# Substitutions in a nanobody against an Asgard thioredoxin-like protein

The target was a thioredoxin-like fold domain-containing protein from the Asgard group: MKLKIFTKVDCPNCPLAKALGKKFETNGTAVEWYDLDEEEGLMEAVYHDVLSTPSLLVFTENDTLAKAWHGKVPEENELKKALKIEE

The starting nanobody, numbered sequentially rather than by an antibody scheme, was: QVQLVESGGALVQPGGSLRLSCAASGFTSSLSLTRWYRQAPGKEREWVAYILDGSGRTSYEDSVKGRFTISRDDARNTVYLQMNSLKPEDTAVYYCAKYDAAPRDGIPRSWGQGTQVTVSS

Here is the predicted structure of the unmutated complex.
């Protein structure tokens, strides 16, 4: 499972998404960070039809979208469940 | 809001060529992306190609690589889709969309109205 996180600089709820993503990354989750204020982040967001920030997308090992949160930050337990992380 | 007007759609024979235009008016930013989509009857809309309005980097869907070329003319604020070696399966309504990363909480998307391309003998 892999987590893609889409943020912008002037984004009120992005600090919460960044803090949550950092917690999971520190605990061994593969996290990819996309800044929509840079061309690479814009390309990835458009590819996945991400139009709001923050957005968090969970992918399987086969690069299939498993779960998405657009314009909001999930609760930690919701994210653990989507990533198939055991309690 | 950016306004987009597509043009250049026509009826052409297989093997023919067309150039589509996506003219933008209103506010645009250098951190934006223009993407062509197409929708054939009874099918879902699919992406075709995109260009980054800043760097000019491009990408193409596999079925059009080597046949279609996306380009831009900054002086005219227009993005082009040059379509060569056209096939009947390229028949669709072609839409351009512009994604603008300047707004605070997202990347709002603007659409054009579409232009019809028909490839038939």
């Amino acid at each position: 499972m892999k987590l893609k996180i889409f943020t912008k600089v002037d984004c009120p709820n992005c600090p919460l998404a960044k803090a949550l993503g950092k917690k999971f990354e520190t605990n061994g989750t593969a996290v990819e960070w996309y800044d929509l204020d840079e061309e690479e982040g814009l390309m990835e967001a458009v590819y996945h039809d991400v139009l709001s920030t923050p957005s968090l997308l969970v992918f399987t090992e086969n690069d299939t979208l498993a779960k998405a949160w657009h314009g909001k930050v999930p609760e930690e337990n919701e994210l653990k469940k989507a990533l198939k992380i055991e309690e | 809001q950016v306004q987009l007007v597509e043009s250049g759609g026509a009826l052409v024979q297989p093997g023919g060529s067309l150039r589509l235009s996506c003219a933008a008016s209103g506010f645009t930013s250098s951190l934006s992306l223009t993407r062509w989509y197409r929708q054939a009857p009874g099918k879902e809309r699919e992406w075709v190609a995109y260009i980054l309005d800043g760097s000019g980097r491009t990408s193409y869907e596999d079925s059009v690589k080597g046949r279609f070329t996306i380009s831009r003319d900054d002086a005219r604020n227009t993005v082009y889709l040059q379509m060569n070696s056209l096939k009947p399966e390229d028949t669709a309504v072609y839409y351009c969309a512009k994604y603008d990363a300047a707004p605070r909480d997202g990347i709002p998307r603007s659409w054009g109205q579409g232009t019809q391309v028909t490839v038939s003998s």

Every structure and binding effect here was computed, not measured.

## Ser55Lys

We begin in the nanobody's CDR2, where Ser55 hydrogen-bonded to target Glu39 through both backbone and side chain. Lysine here was predicted to be harmful. The design could not be placed reliably on the target, perhaps because a long side chain could not replace the small hydroxyl, despite its complementary charge.

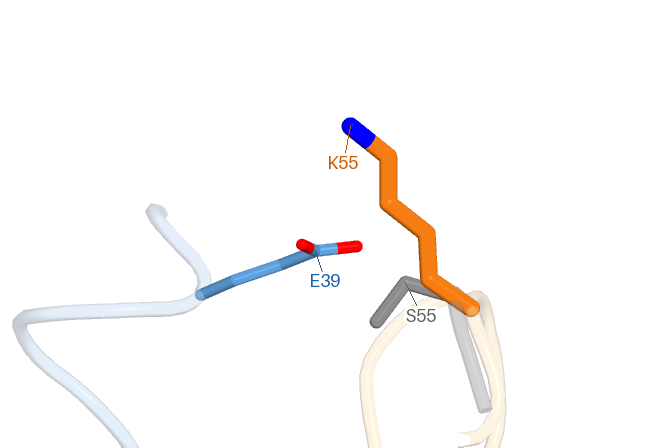
Ser55Lys beside target Glu39, with the old side chain gray, the new one orange and the target blue. Here and below, any dashes link polar atoms that lie close in one sampled model; the text goes by what most predictions agree on, which may be fewer bonds.

## Leu31Asn+Asp53Lys+Gly54Arg

Leu31 in CDR1 lay against target Asp37, Glu39 and Leu42. In CDR2, Asp53 had no lasting partner and Gly54 only grazed Glu39. Together, the substitutions were predicted to stabilize the complex, and this design became the parent.

Asn31 hydrogen-bonded to the target backbone at Leu36 and Asp37. Arg54 rested on Glu39 and bonded to it through its own backbone, while Lys53 merely brushed it. New hydrogen bonds and positive charge near an acidic patch probably outweighed the packing lost at target Leu51, though no single substitution could be credited.

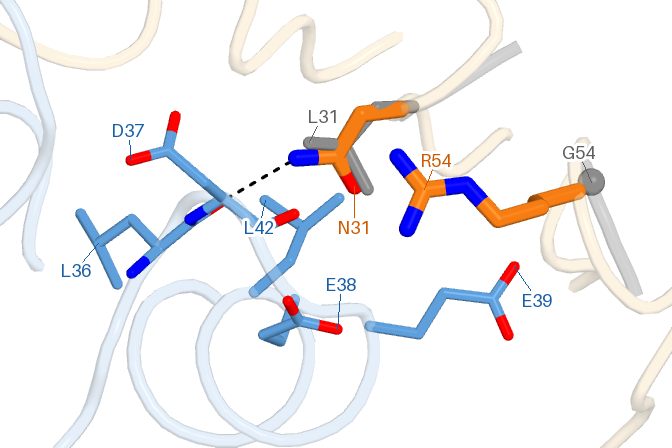
Leu31Asn+Gly54Arg with target Leu36, Asp37, Glu38, Glu39 and Leu42.

## Arg104Trp

In CDR3, the backbone of Arg104 hydrogen-bonded to target Lys8. Tryptophan was predicted to destabilize the complex severely. No dependable binding arrangement emerged, so the bulky ring may have been hard for this loop to accommodate.

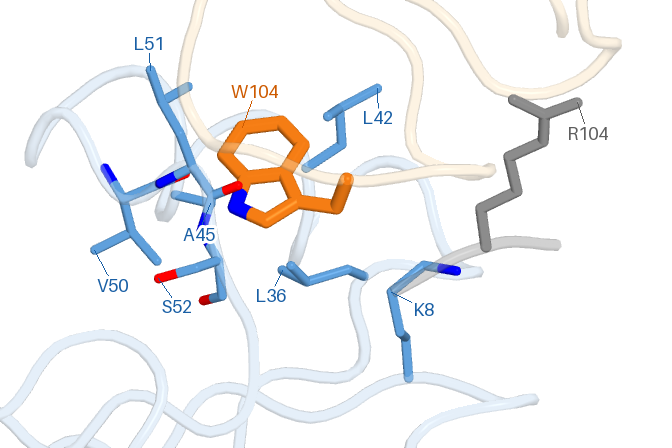
Arg104Trp overlaid on the parent's pose, with target residues including Lys8, Leu36 and Leu51.

## Leu33Met

Leu33 in CDR1 sat against Leu42, Met43 and Val46, a hydrophobic patch on a target helix. Methionine was predicted to be helpful and was carried forward. It touched Met43 and Val46, and nanobody Arg109 regained its contact with target Leu51. A flexible, unbranched side chain may have fitted the helix more comfortably.

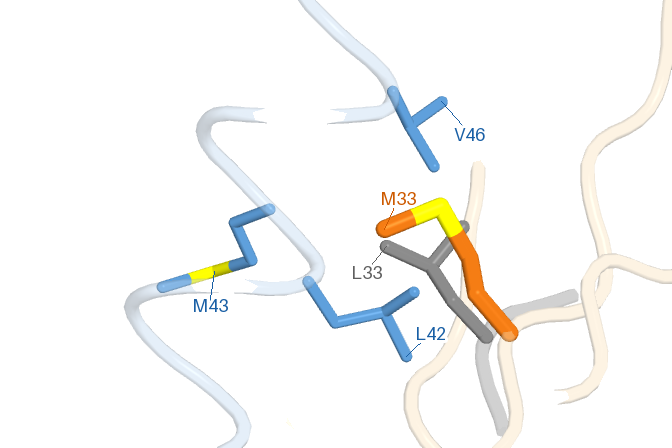
Leu33Met with target Leu42, Met43 and Val46.

## Met33Ile+Ala102Ile+Arg104Asp

Met33 touched target Met43 and Val46, the Ala102 backbone bonded to target Lys8, and Arg104 skimmed Lys8, Val9 and Asp10. This combination was predicted to be very harmful, and its placement was uncertain. Branched side chains might have crowded the interface, or the aspartate might have repelled target Asp10.

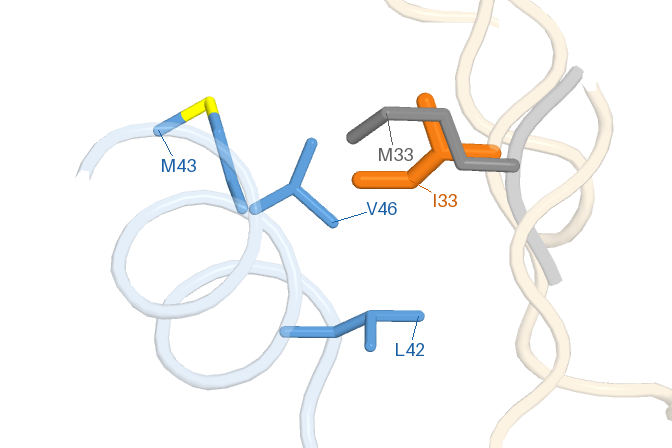
Met33Ile with target Leu42, Met43 and Val46.

## Asp105Ile

Asp105 in CDR3 made only glancing contact with target Cys11, Pro12 and Thr53. Replacing it with isoleucine was predicted to destabilize the complex. Ile105 just reached target Lys8, so it probably added a hydrophobic group with nowhere to be buried.

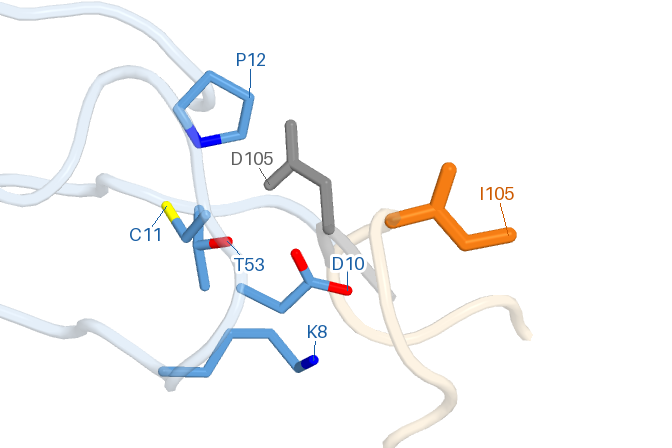
Asp105Ile with target Lys8, Asp10, Cys11, Pro12 and Thr53.

## Asp105Ser

The same lightly engaged aspartate was next replaced by serine. This too was predicted to be harmful. The Ser105 backbone hydrogen-bonded to target Asp10 and Thr53, an apparent gain, so the contacts did not explain the result.

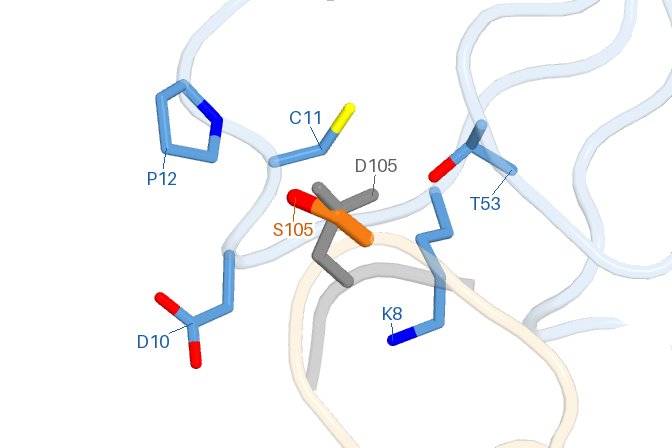
Asp105Ser with target Lys8, Asp10, Cys11, Pro12 and Thr53.

## Ala101Val+Ala102Val+Asp105Thr

In CDR3, Ala101 grazed target Lys8, Leu36 and Asp37, Ala102 bonded to Lys8, and Asp105 brushed Cys11, Pro12 and Thr53. The set was predicted to be harmless but no better, so the parent stayed.

Val101 leaned on target Lys8 and Leu42, Val102 kept the backbone bond, and Thr105 skimmed Leu51 and Ser52. Gains along CDR3 may have been offset by the loss of Asn31's bond to target Asp37.

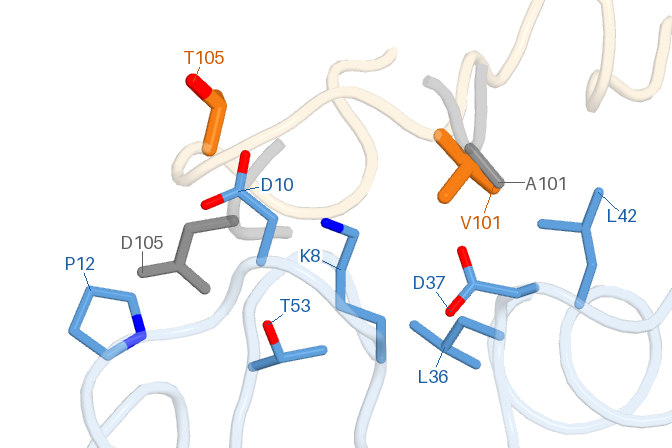
Ala101Val+Asp105Thr with target residues including Lys8, Leu42 and Thr53.

## Asn31Phe

Back in CDR1, Asn31 hydrogen-bonded to the target backbone at Leu36 and Asp37. Phenylalanine was predicted to destabilize the complex greatly, leaving no trustworthy pose. Its ring could not make those bonds and was probably too large for a site that had accepted leucine.

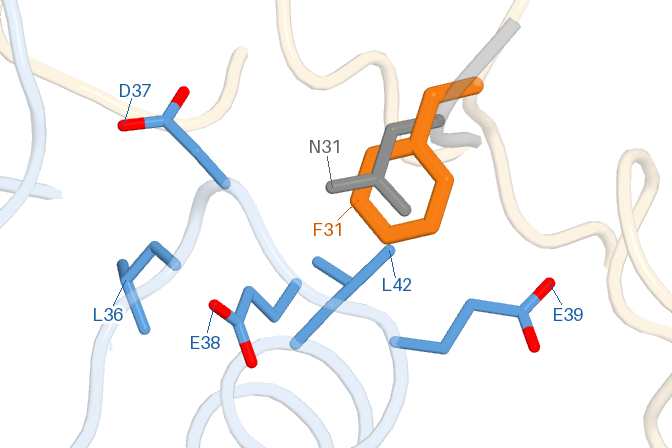
Asn31Phe with target Leu36, Asp37, Glu38, Glu39 and Leu42.

## Tyr99Trp

Tyr99 in CDR3 lay across target Val46 and Leu51. Enlarging the ring was predicted to be harmful. Trp99 retained only Val46, and nanobody Arg35 lost its packing against that valine. The poorer hydrophobic fit seemingly outweighed gains elsewhere, including a salt bridge from Arg54 to target Glu38.

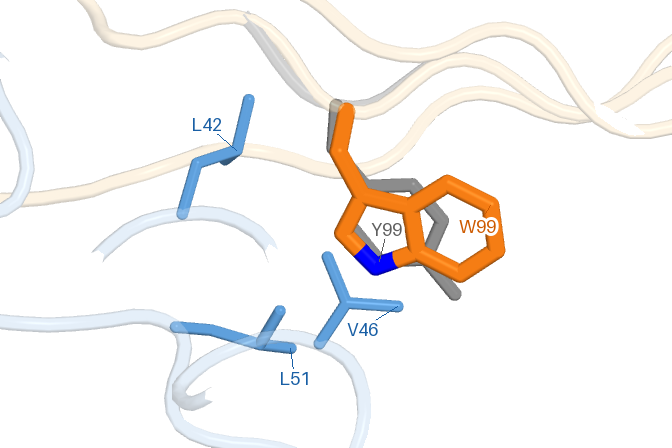
Tyr99Trp with target Leu42, Val46 and Leu51.

## Arg104Phe

In this parent, Arg104 lightly touched target Lys8, Val9 and Asp10. With phenylalanine, the complex was predicted to be much less stable. The ring settled on target Pro12, while nanobody Arg109 lost contact with target Leu51. A purely hydrophobic group may have suited this partly charged target loop poorly.

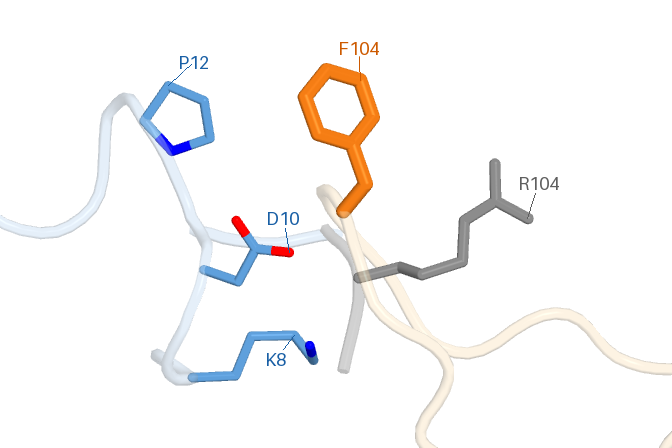
Arg104Phe with target Lys8, Asp10 and Pro12.

## Tyr50Phe

Tyr50 in CDR2 rested against target Met43. Removing its hydroxyl was predicted to be neutral, and the substitution was not kept. Phe50 held the same contact and nanobody Met33 gained one with target Leu42. The ring, rather than the hydroxyl, apparently did the work.

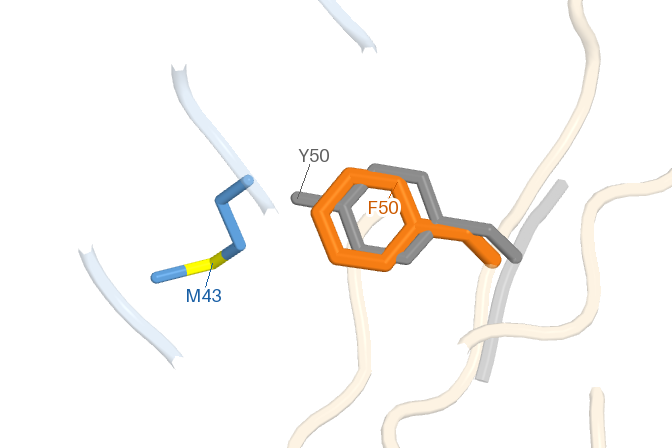
Tyr50Phe with target Met43.

## Pro108Leu

Pro108 in CDR3 had no persistent contact with the target. Leucine was predicted to stabilize the complex greatly, making this design the new parent.

Leu108 found no steady partner either, but other contacts shifted. Arg104 bonded to the backbone of target Asp10, Asn31 settled against target Asp37, and the bond to target Lys8 passed from Ala102 to Ala101. Removing proline's backbone constraint plausibly let CDR3 seat itself better.

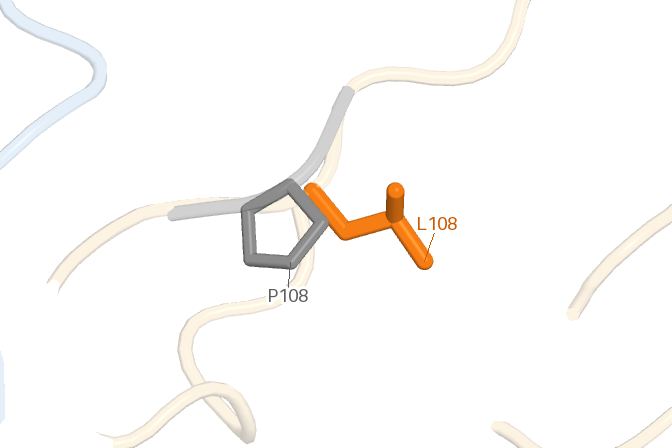
Pro108Leu, with no target residue near enough to draw.

## Arg104Tyr

Arg104 now lay against target Asp10 and Pro12 and bonded to the Asp10 backbone. Tyrosine was predicted to be harmless, without benefit, and arginine stayed. Tyr104 kept the packing but lost the bond. Its polar hydroxyl, or the altered loop of the new parent, might explain why it fared better than the other aromatics.

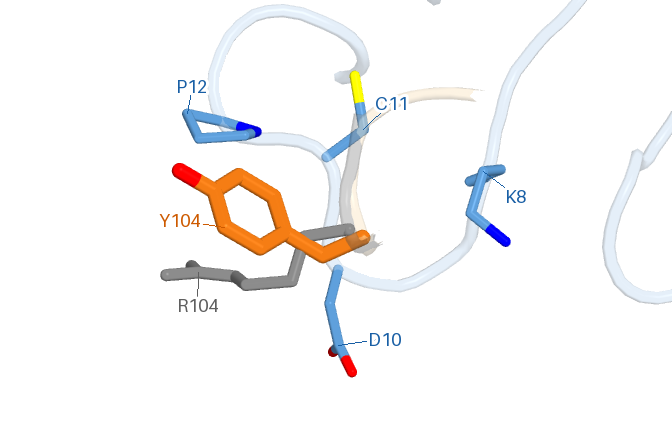
Arg104Tyr with target Lys8, Asp10, Cys11 and Pro12.

## Leu52Val+Arg54Lys+Gly106Leu

In CDR2, Leu52 touched target Glu39 and Met43, and Arg54 bonded to Asp37 and Glu39. Gly106 in CDR3 skimmed target Lys8 and Leu51 through Thr53. The prediction for these substitutions was strongly harmful.

Val52 kept both partners, Lys54 lost steady contact, and Leu106 met target Ser52, while Arg104 let go of target Asp10. Both the loss of Arg54 and a disturbed CDR3 could have contributed.

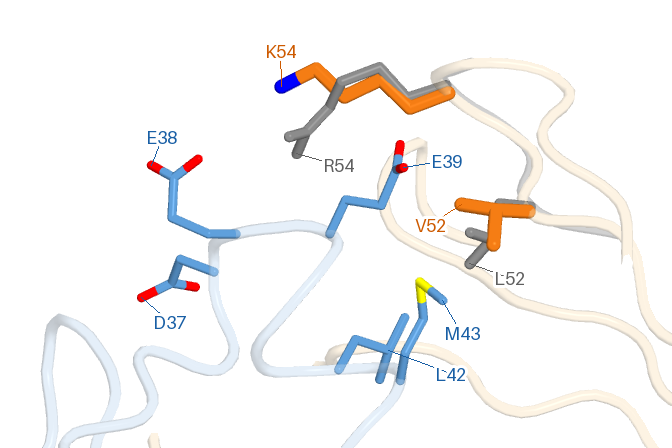
Leu52Val+Arg54Lys with target Asp37, Glu38, Glu39, Leu42 and Met43.

## Arg54Tyr+Asp105Gln+Ile107Leu

Arg54 held target Asp37 and Glu39, the Asp105 backbone bonded to target Thr53, and Ile107 nestled among target Leu36, Leu42 and Leu51. Changing all three was predicted to destabilize the complex sharply.

Tyr54 kept Glu39 but lost Asp37, Gln105 kept part of the bonding to Thr53, and Leu107 preserved isoleucine's contacts. Weaker hydrogen bonding was a possible cause, but the individual effects could not be separated.

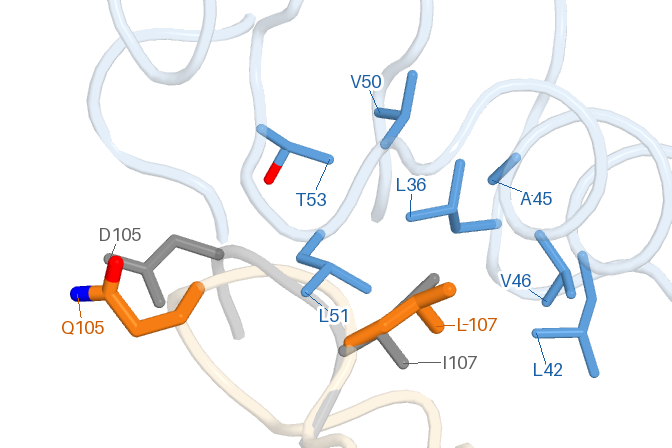
Asp105Gln+Ile107Leu with target residues including Leu36, Leu42, Leu51 and Thr53.

## Arg54Thr

Here only Arg54 changed, whose side chain lay along target Glu39 and reached the Asp37 backbone. Threonine was predicted to be harmful. Thr54 kept just its backbone bond to Glu39, and several CDR3 bonds shifted or disappeared. Arginine's reach, and perhaps its charge, seemed to matter at this acidic patch.

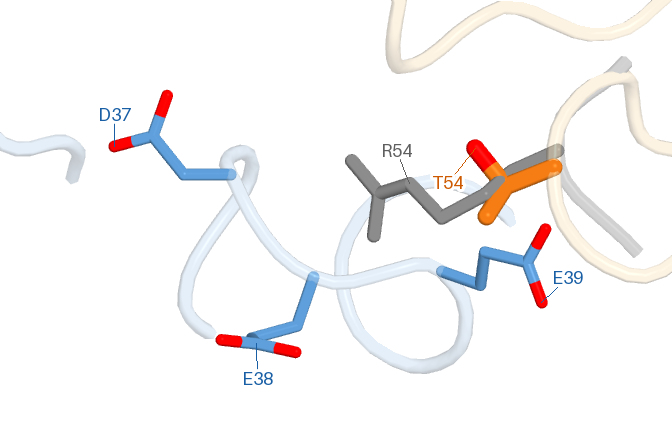
Arg54Thr with target Asp37, Glu38 and Glu39.

## Leu31Asn+Leu33Met+Asp53Lys+Gly54Arg+Pro108Leu

The best design carried these five substitutions and was predicted to form a far more stable complex than the starting nanobody, with a confidently modelled interface.

Its sequence was: QVQLVESGGALVQPGGSLRLSCAASGFTSSNSMTRWYRQAPGKEREWVAYILKRSGRTSYEDSVKGRFTISRDDARNTVYLQMNSLKPEDTAVYYCAKYDAAPRDGILRSWGQGTQVTVSS

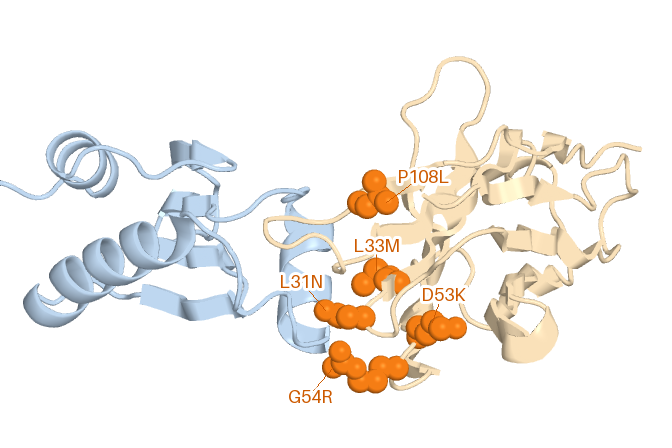
The final complex, with the target pale blue, the nanobody pale orange and the substituted side chains as orange spheres.

So what did this target want? Around its acidic Asp37 to Glu40 stretch, the predictions favored hydrogen-bonding and positive side chains on the binder: Asn31, Arg54, a small Ser55, and Arg57, which paired with Glu40. Against the hydrophobic surface of target Leu36, Leu42, Met43, Val46 and Leu51, they favored a flexible Met33, aliphatic Leu52 and Ile107, Tyr99, and either tyrosine or phenylalanine at position 50.

The favored CDR3 offered its backbone to target Lys8, Leu51 and Thr53, and paired Arg109 with target Asp49. It had aspartate at 105, arginine or tyrosine at 104, and leucine rather than proline at 108, just outside the contact surface.

The predictions argued against phenylalanine at binder position 31, threonine at 54, lysine at 55, tryptophan at 99, and isoleucine or serine at 105. They also disfavored tryptophan or phenylalanine at 104, at least alongside Pro108.